User: The target is a bacterial SnoaL-like domain-containing protein, and the binder is an 83-residue minibinder.

Target sequence: MTNASEAVDDASQLRSLIEAWAEAVRAKDIDAVMRHYAPDVVVFDVMPPLFVKGAEAYRRNWQGWFDALDGQADFHFVELHLEVSGDLAYCFSVNRLRARYRDGAKHDAQTRATVCFRKIDGRWLVVHEHASVPMPVPETACS

Starting binder: GEQPLTEELFDEIYRVMASYPKITEQAAGIARGYALRRLGAMGVPVERALRIAGELLEPFETARTPEERDRKAQAAIRRILAE

Predicted starting complex, target first:
């Protein structure tokens, strides 16, 4: 008789985790960003390589980008959906990220993400993350 | 430590950046982010990485043809490697 109660509690925990992650991104707090990634996470990022394997590698990607930013990032979920079932969960979202580089250039992008979680030793951890943008359609291509 | 910078590295970075067929503020931001992450993984200091990323993006902003863009990019790569 605890599965429904556990699912509600789990959903609340995951929503708090996701919002804490977003705040960590805004603050450029790399330790907080990485806190809930499984050590062996696999990420399909927007850009090459084909995948990033391991939290340490993904941490370096975030750190490199954060080091180039001037001030805090403006990050939020335009839309977010979460599903929880037992020890597995996933969310998908449209994200908007605005930031300024230290040389004055801007980053203003919307991406879509799917994030897969597993409850491991009582903790929810990200085990897979996929971020993308739609493939651009050439202006002159009608087919 | 910083790994050796090669023409192959910059050709890779350029080809990835060029995979966006239209440079917009969104595309430029994403491509710049890629260059910064790739250079950072090689140990390049952030100030140098920002300058290199800007130099690699400049042909996308100023060239009128893909051929001119490629020539400008190759010239930028040669300058960067000469440093």
């Amino acid at each position: 008789m605890t599965n429904a109660s556990e699912a509600v509690d789990d959903a609340s925990q995951l929503r708090s985790l996701i919002e804490a992650w977003a705040e960590a991104v805004r603050a450029k707090d790399i330790d907080a960003v990485m806190r809930h990634y499984a050590p062996d996470v696999v990420v399909f990022d927007v850009m090459p390589p084909l995948f990033v394997k391991g939290a340490e590698a993904y941490r370096r990607n975030w750190q490199g980008w954060f080091d180039a930013l001037d001030g805090q990032a403006d990050f939020h979920f335009v839309e977010l959906h979460l599903e929880v079932s037992g020890d597995l969960a996933y969310c998908f979202s449209v994200n908007r990220l605005r930031a300024r580089y230290r040389d004055g250039a801007k980053h203003d992008a919307q991406t879509r993400a799917t994030v897969c979680f597993r409850k491991i030793d009582g903790r929810w951890l990200v085990v897979h993350e996929h971020a993308s943008v739609p493939m651009p359609v050439p202006e002159t291509a009608c087919s | 430590g910083e790994q050796p910078l090669t023409e192959e590295l910059f050709d890779e970075i350029y080809r990835v950046m060029a995979s966006y067929p239209k440079i917009t503020e969104q595309a430029a931001g994403i491509a710049r982010g890629y260059a910064l992450r790739r250079l950072g993984a090689m140990g390049v200091p952030v100030e140098r990485a920002l300058r290199i990323a800007g130099e690699l993006l400049e042909p996308f902003e100023t060239a009128r043809t893909p051929e001119e863009r490629d020539r400008k990019a190759q010239a930028a790569i040669r300058r960067i490697l000469a440093e």

What does the site look like?

Expert: The target offers a helical patch around Ala68, strands bearing Tyr101 and Ala105 through Gln110, and loops with nonpolar Met47, Pro48 and Pro136 and charged Arg102, Asp103 and Glu139. The binder meets it mainly through helix 2, helped by helices 1 and 3 and a loop. All structures and binding effects here are computed, with nothing measured experimentally.

User: What does glycine 29 to histidine do in helix 2?

Expert: The glycine backbone hydrogen-bonds to the target's Tyr101 and His107. Predicted binding is unchanged, so the starting design stays. Histidine keeps the His107 bond, rests against His107 and Asp108, and bonds to the Asp108 backbone. These gains may offset losing the Tyr101 bond and the salt bridge from binder Arg32 to target Asp103.

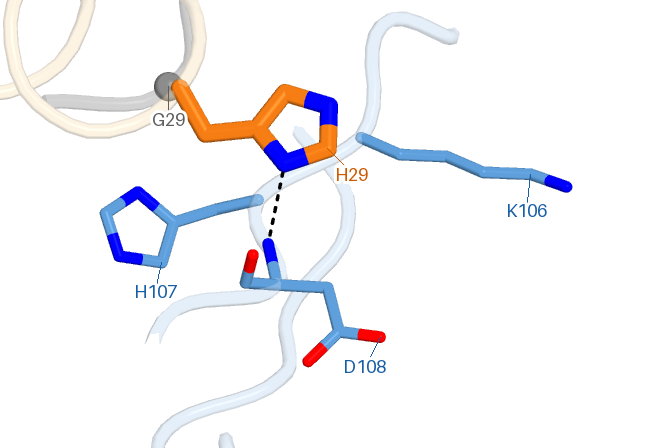
Glycine 29 (gray) to histidine (orange), with target Lys106, His107 and Asp108 in blue. Here and below, any dashes link polar atoms that lie close in one sampled model; the text follows the consensus of the predictions, so the two can differ.

User: And glutamate 25 to alanine?

Expert: This helix 2 glutamate lies near the target's Asp108, another negative charge. The mutant is predicted to bind about as well and is not kept. Alanine only grazes Asp108, and the repulsion it removes probably costs little.

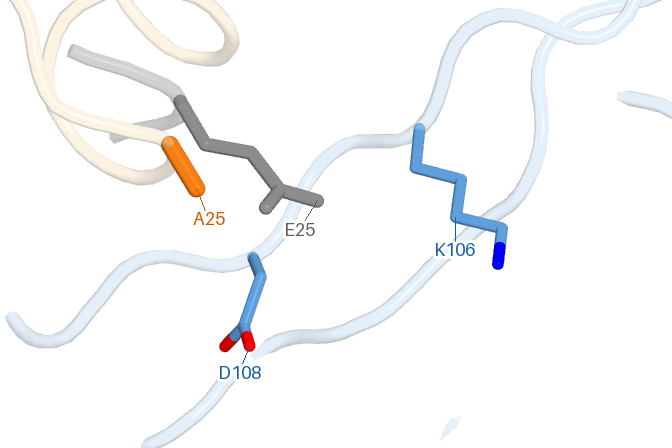
Glutamate 25 to alanine, with target Lys106 and Asp108.

User: What about alanine 31 to leucine?

Expert: Alanine, in helix 2, just brushes the target's Met47. Predicted binding is greatly improved, making this the best design so far. Leucine also only brushes Met47, and binder Tyr20 loses its contact with that residue, so the contacts do not explain the gain.

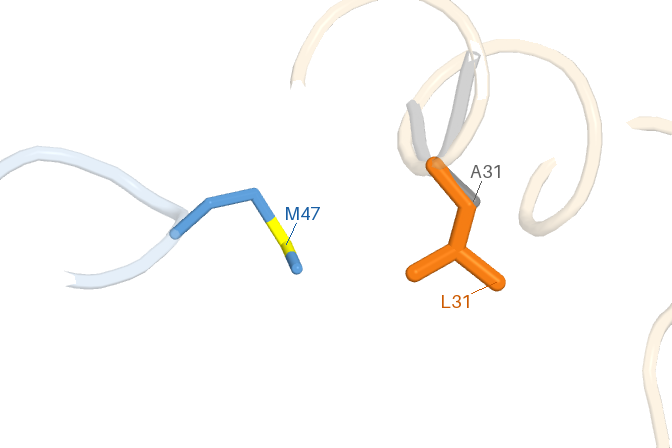
Alanine 31 to leucine, with target Met47.

User: With Leu31 in place, how does arginine 37 to methionine fare?

Expert: The arginine extends from helix 2 to lie against target Asn61. Predicted binding holds steady, and arginine stays. Methionine touches Asn61 too, suggesting that this contact needs no charge.

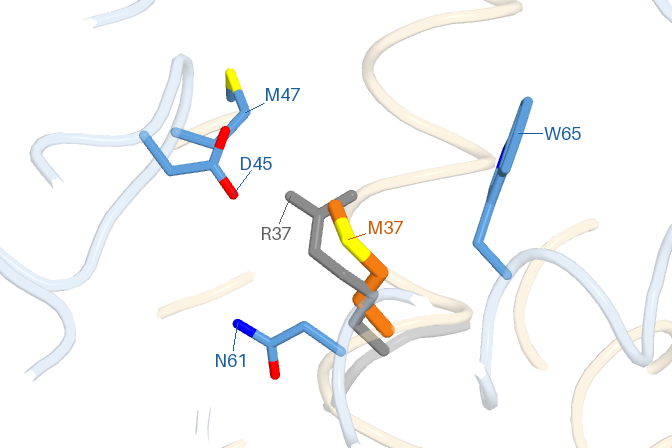
Arginine 37 to methionine, with target Asp45, Met47, Asn61 and Trp65.

User: What happens with glutamate 47 to aspartate?

Expert: In the best design so far, this helix 3 glutamate makes little contact with target Arg102. The mutant is predicted to bind more tightly and is carried forward. Aspartate forms a salt bridge with Arg102, perhaps because its shorter side chain positions the charge better. Binder Arg37 also gains a salt bridge to target Asp45 and a hydrogen bond to the Pro48 backbone.

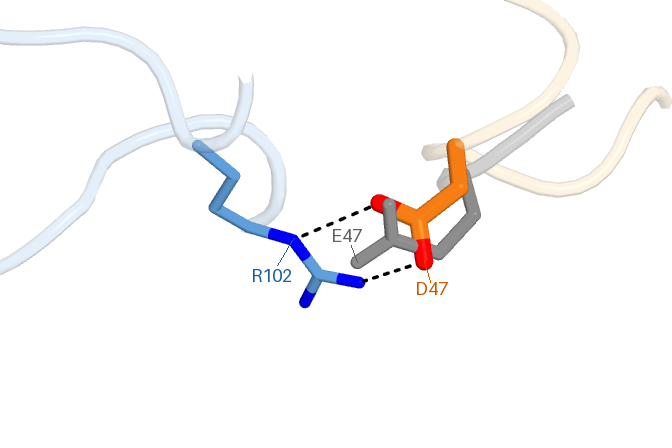
Glutamate 47 to aspartate, with target Arg102.

User: And arginine 38 to serine?

Expert: This helix 2 arginine has no consistent target contact. Predicted binding is sharply reduced. Serine bonds to the backbone of target Pro48, and helix 1 gains contacts with Met47 and Pro48. However, binder Lys22, Gln26 and Gly29 lose their polar links to target Glu139, Gln110 and Tyr101, respectively. Arginine may help maintain the binding orientation indirectly.

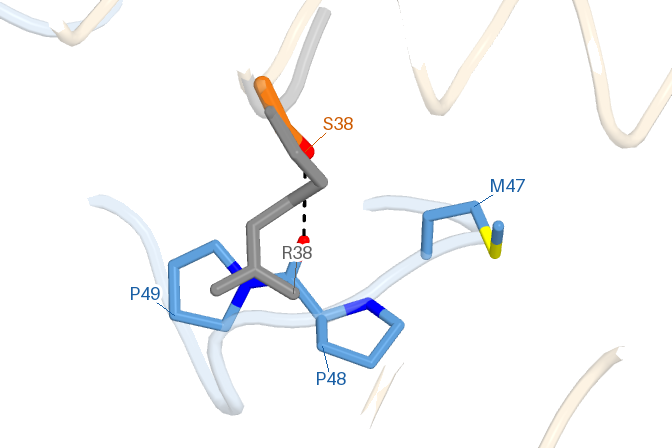
Arginine 38 to serine, with the old binder overlaid on the new pose beside target Met47, Pro48 and Pro49.

User: What does valine 16 to tyrosine do in helix 1?

Expert: Valine rests on target Pro48. Predicted binding is unchanged, so valine remains. Tyrosine keeps that contact, while target Met47 trades binder Ile30 for Arg37 as a partner. The ring seems to add no net benefit.

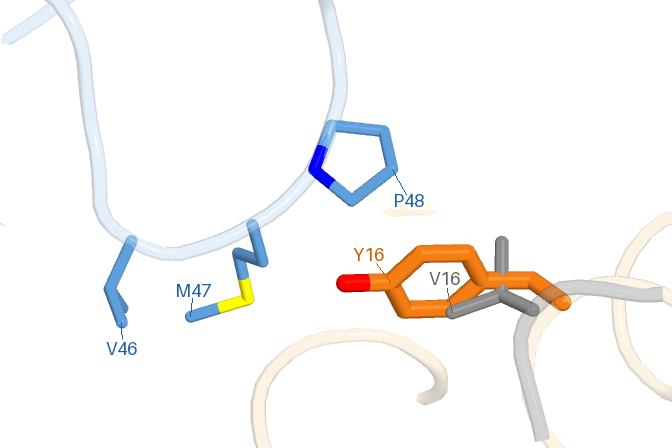
Valine 16 to tyrosine, with target Val46, Met47 and Pro48.

User: How about threonine 24 to serine?

Expert: Threonine sits in the loop before helix 2, without a lasting target contact. The substitution leaves predicted binding much the same and is not adopted. Serine makes no lasting contact either, so the missing methyl group probably matters little.

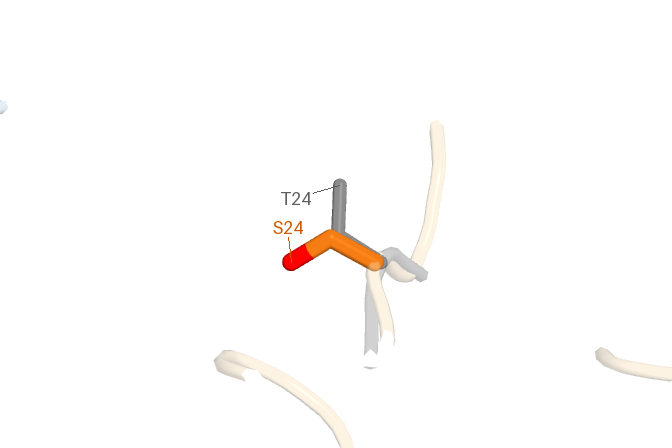
Threonine 24 to serine, with no target residue near enough to show.

User: And tyrosine 20 to isoleucine, in the same loop?

Expert: The tyrosine lies against target Pro136. Predicted binding is similar, and tyrosine stays. Isoleucine scarcely reaches Pro136, binder Pro21 picks up target Met135, and binder Arg37 loses its links to Asp45 and Pro48. The aromatic ring appears dispensable.

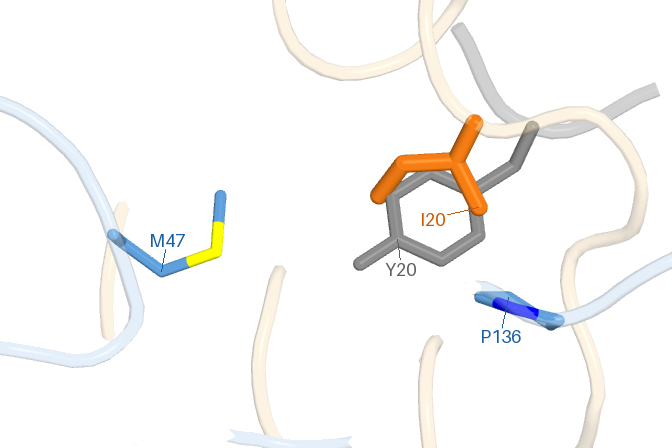
Tyrosine 20 to isoleucine, with target Met47 and Pro136.

User: What comes of leucine 50 to lysine?

Expert: This helix 3 leucine nestles among the target's Ala68, Tyr101, Arg102 and Asp103. The mutant is predicted to bind far more weakly. Its placement on the target is too uncertain to describe contacts. A plausible cause is the cost of putting a charge where a nonpolar side chain fits.

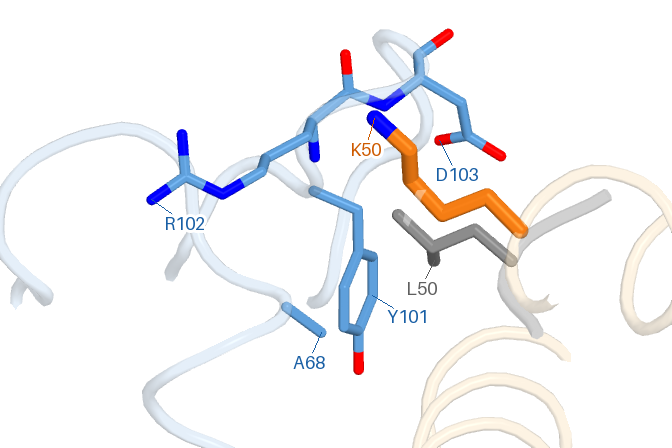
Leucine 50 to lysine, with target Ala68, Tyr101, Arg102 and Asp103.

User: And glutamine 26 to isoleucine?

Expert: From helix 2, glutamine touches target Ala109 and hydrogen-bonds to the Gln110 backbone. Predicted binding is greatly reduced. Isoleucine still meets Ala109, but its hydrocarbon side chain cannot make the hydrogen bond, which likely accounts for the loss.

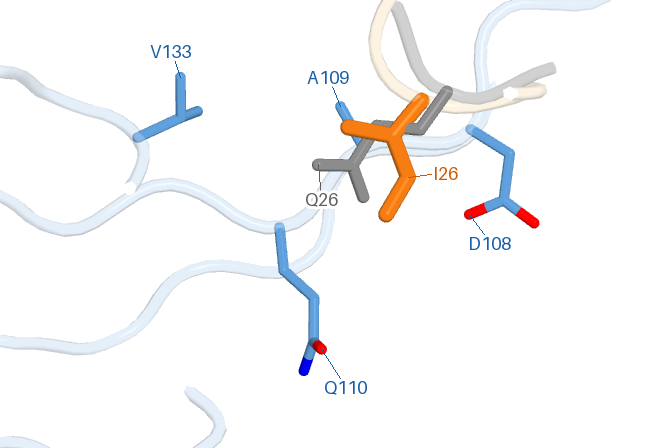
Glutamine 26 to isoleucine, with target Asp108, Ala109, Gln110 and Val133.

User: What about leucine 50 to methionine?

Expert: Leucine, again, contacts target Ala68 and Tyr101 through Asp103. Much weaker binding is predicted. Methionine retains Ala68 and Arg102 but loses Tyr101 and Asp103, and binder Arg37 loses its Pro48 bond. Together with the lysine mutant, this suggests that leucine's branched shape matters beyond being nonpolar.

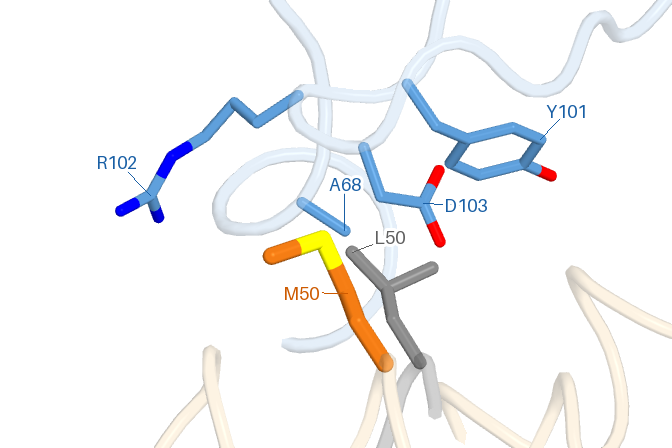
Leucine 50 to methionine, with target Ala68, Tyr101, Arg102 and Asp103.

User: How does aspartate 47 to glutamine fare?

Expert: The aspartate pairs with target Arg102. Predicted binding is reduced. Neutral glutamine hardly touches Arg102. Binder Arg37 loses its Pro48 bond and Leu50 its Asp103 contact, although Arg32 gains a salt bridge to Asp103. Since glutamate also trails aspartate, both charge and length probably count.

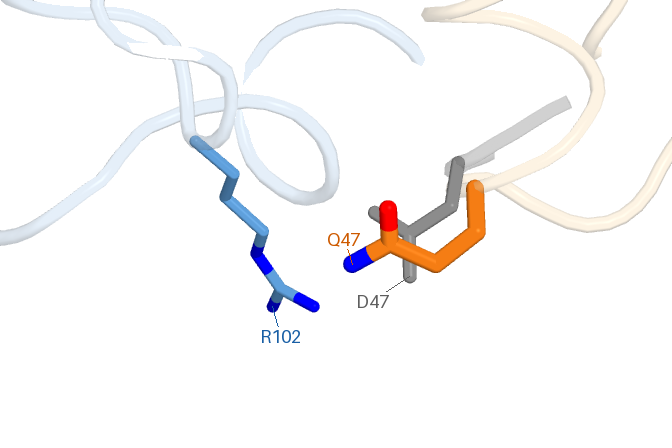
Aspartate 47 to glutamine, with target Arg102.

User: And arginine 37 to phenylalanine?

Expert: Arginine now bridges to target Asp45, bonds to the Pro48 backbone and touches Asn61. This mutant is predicted to bind more weakly. Phenylalanine keeps only Asn61. The lost polar links or the rigid ring may be responsible; methionine is tolerated in the earlier design, where those links are absent.

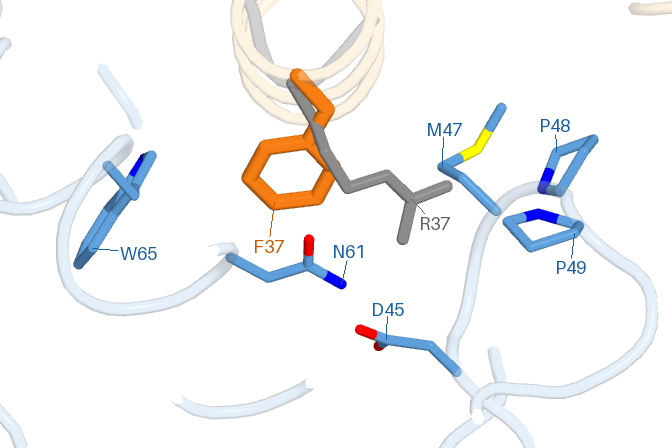
Arginine 37 to phenylalanine, with target Asp45, Pro48, Asn61 and neighbors.

User: What does valine 46 to threonine do in helix 3?

Expert: Valine sits against the target's Asp67 and Ala68. Predicted binding is essentially unchanged, and valine is retained. Threonine keeps Ala68 and exchanges Asp67 for Arg102. Its similar branched shape probably suffices.

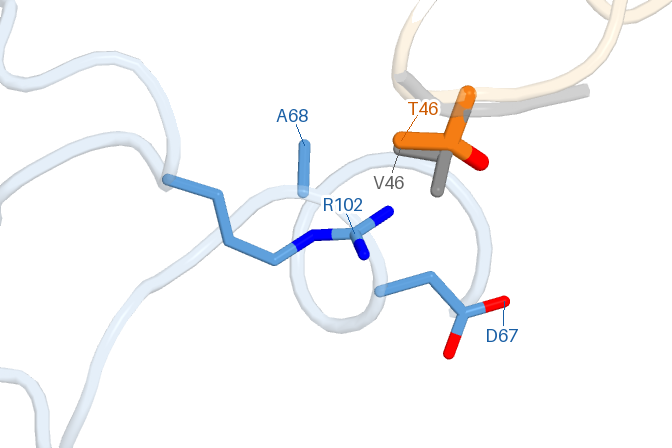
Valine 46 to threonine, with target Asp67, Ala68 and Arg102.

User: How about glycine 29 to leucine?

Expert: Glycine still has its backbone bonds to target Tyr101 and His107. Predicted binding is strongly reduced. Leucine touches His107 but loses both bonds. Binder Tyr20, Ile30 and Arg32 lose target Pro136, Ala109 and Ala105, respectively, though Ile30 gains Val133 and Arg32 bridges to Asp103. Histidine is tolerated here, so the problem may be bulk without compensating hydrogen bonds.

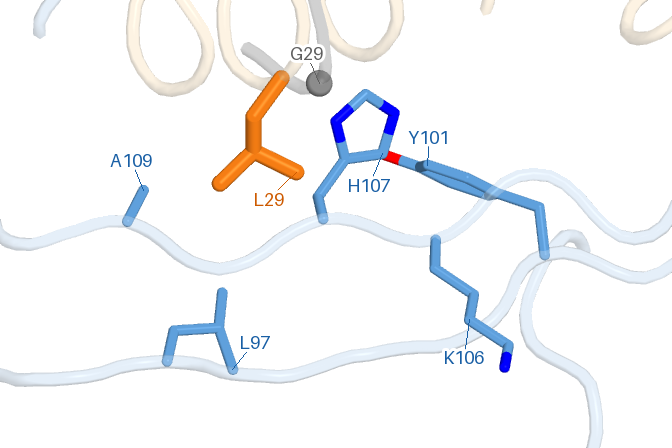
Glycine 29 to leucine, with target Tyr101, His107, Ala109 and neighbors.

User: And valine 16 to phenylalanine?

Expert: Valine's partner is target Pro48. The prediction is weaker binding. Phenylalanine reaches both Met47 and Pro48, while binder Arg37 loses its Pro48 bond. That loss may contribute, but size alone is an unlikely cause, since tyrosine is tolerated.

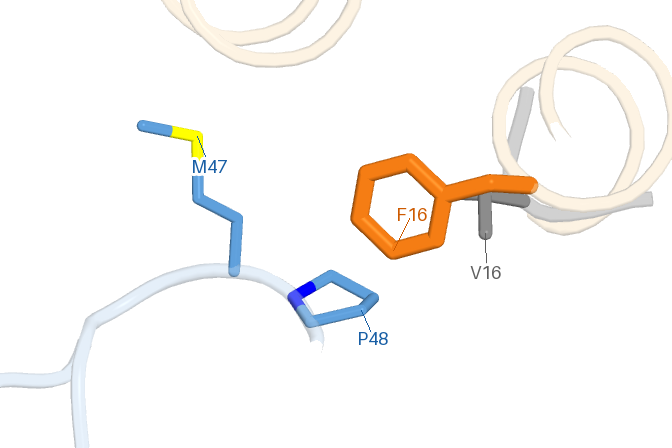
Valine 16 to phenylalanine, with target Met47 and Pro48.

User: What happens with glutamine 26 to histidine?

Expert: Glutamine contacts target Ala109 and bonds to the Gln110 backbone. Predicted binding is reduced. Histidine only skims Asp108 and Ala109, and binder Lys22 loses its salt bridge to target Glu139. As with isoleucine, the missing Gln110 bond is a likely cause.

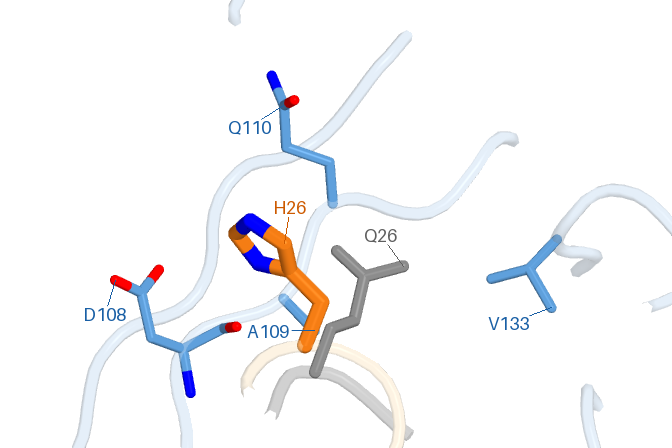
Glutamine 26 to histidine, with target Asp108, Ala109, Gln110 and Val133.

User: And leucine 36 to valine?

Expert: This helix 2 leucine leans on the target's Ala68 and Tyr101. The mutant is predicted to bind more tightly and becomes the best design so far. Valine only grazes target Gly64 and Ala68, but binder Arg32 gains a salt bridge to Asp103, Arg37 reaches Trp65, and Val46 reaches Arg102. Arg37 gives up its Asp45 and Pro48 links, so these appear not to be essential. The smaller side chain may let its neighbors settle against the target.

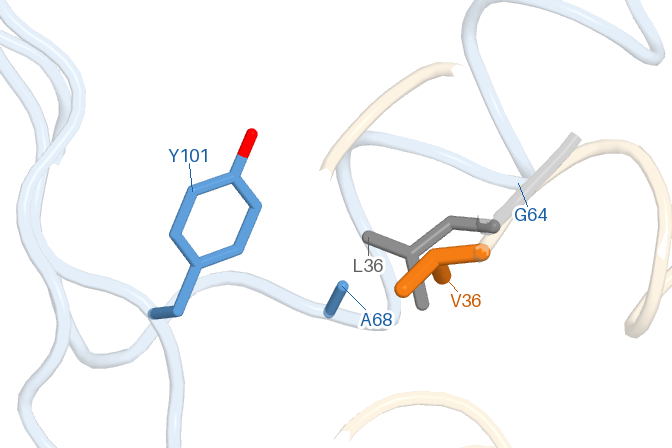
Leucine 36 to valine, with target Gly64, Ala68 and Tyr101.

User: Which design ranks highest overall?

Expert: The one combining alanine 31 to leucine, glutamate 47 to aspartate and leucine 36 to valine. It is predicted to bind far more tightly than the start, with a confidently modelled interface.

Its sequence: GEQPLTEELFDEIYRVMASYPKITEQAAGILRGYAVRRLGAMGVPVDRALRIAGELLEPFETARTPEERDRKAQAAIRRILAE

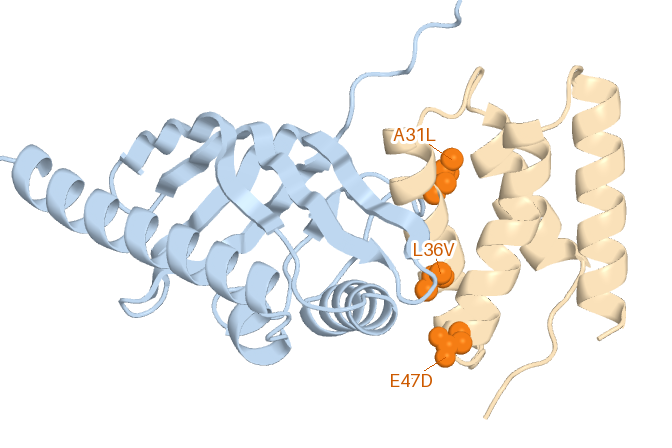
The whole complex, with the target pale blue, the binder pale orange, and binder Leu31, Val36 and Asp47 as orange spheres.

User: What does this target want from a binder?

Expert: In helix 3, the predictions favor leucine at 50 against the target's Ala68 and Tyr101 through Asp103, and a short acidic side chain at 47 facing Arg102. In helix 2, they favor glutamine at 26 to reach the target's Gln110 backbone, glycine or histidine at 29 beside His107, and compact valine at 36. They also favor leucine at 31 and arginine at 38, despite little direct contact. Binder Ile30, Arg32 and Tyr34 contribute contacts but are not varied, while positions 20, 24, 25 and 46 each tolerate the substitution tried.

The predictions argue against lysine or methionine at 50, isoleucine or histidine at 26, glutamine at 47, leucine at 29, serine at 38, and phenylalanine at 16 or 37. Across this site, they tend to favor a close fit and well-placed polar groups over added bulk at the contact surface.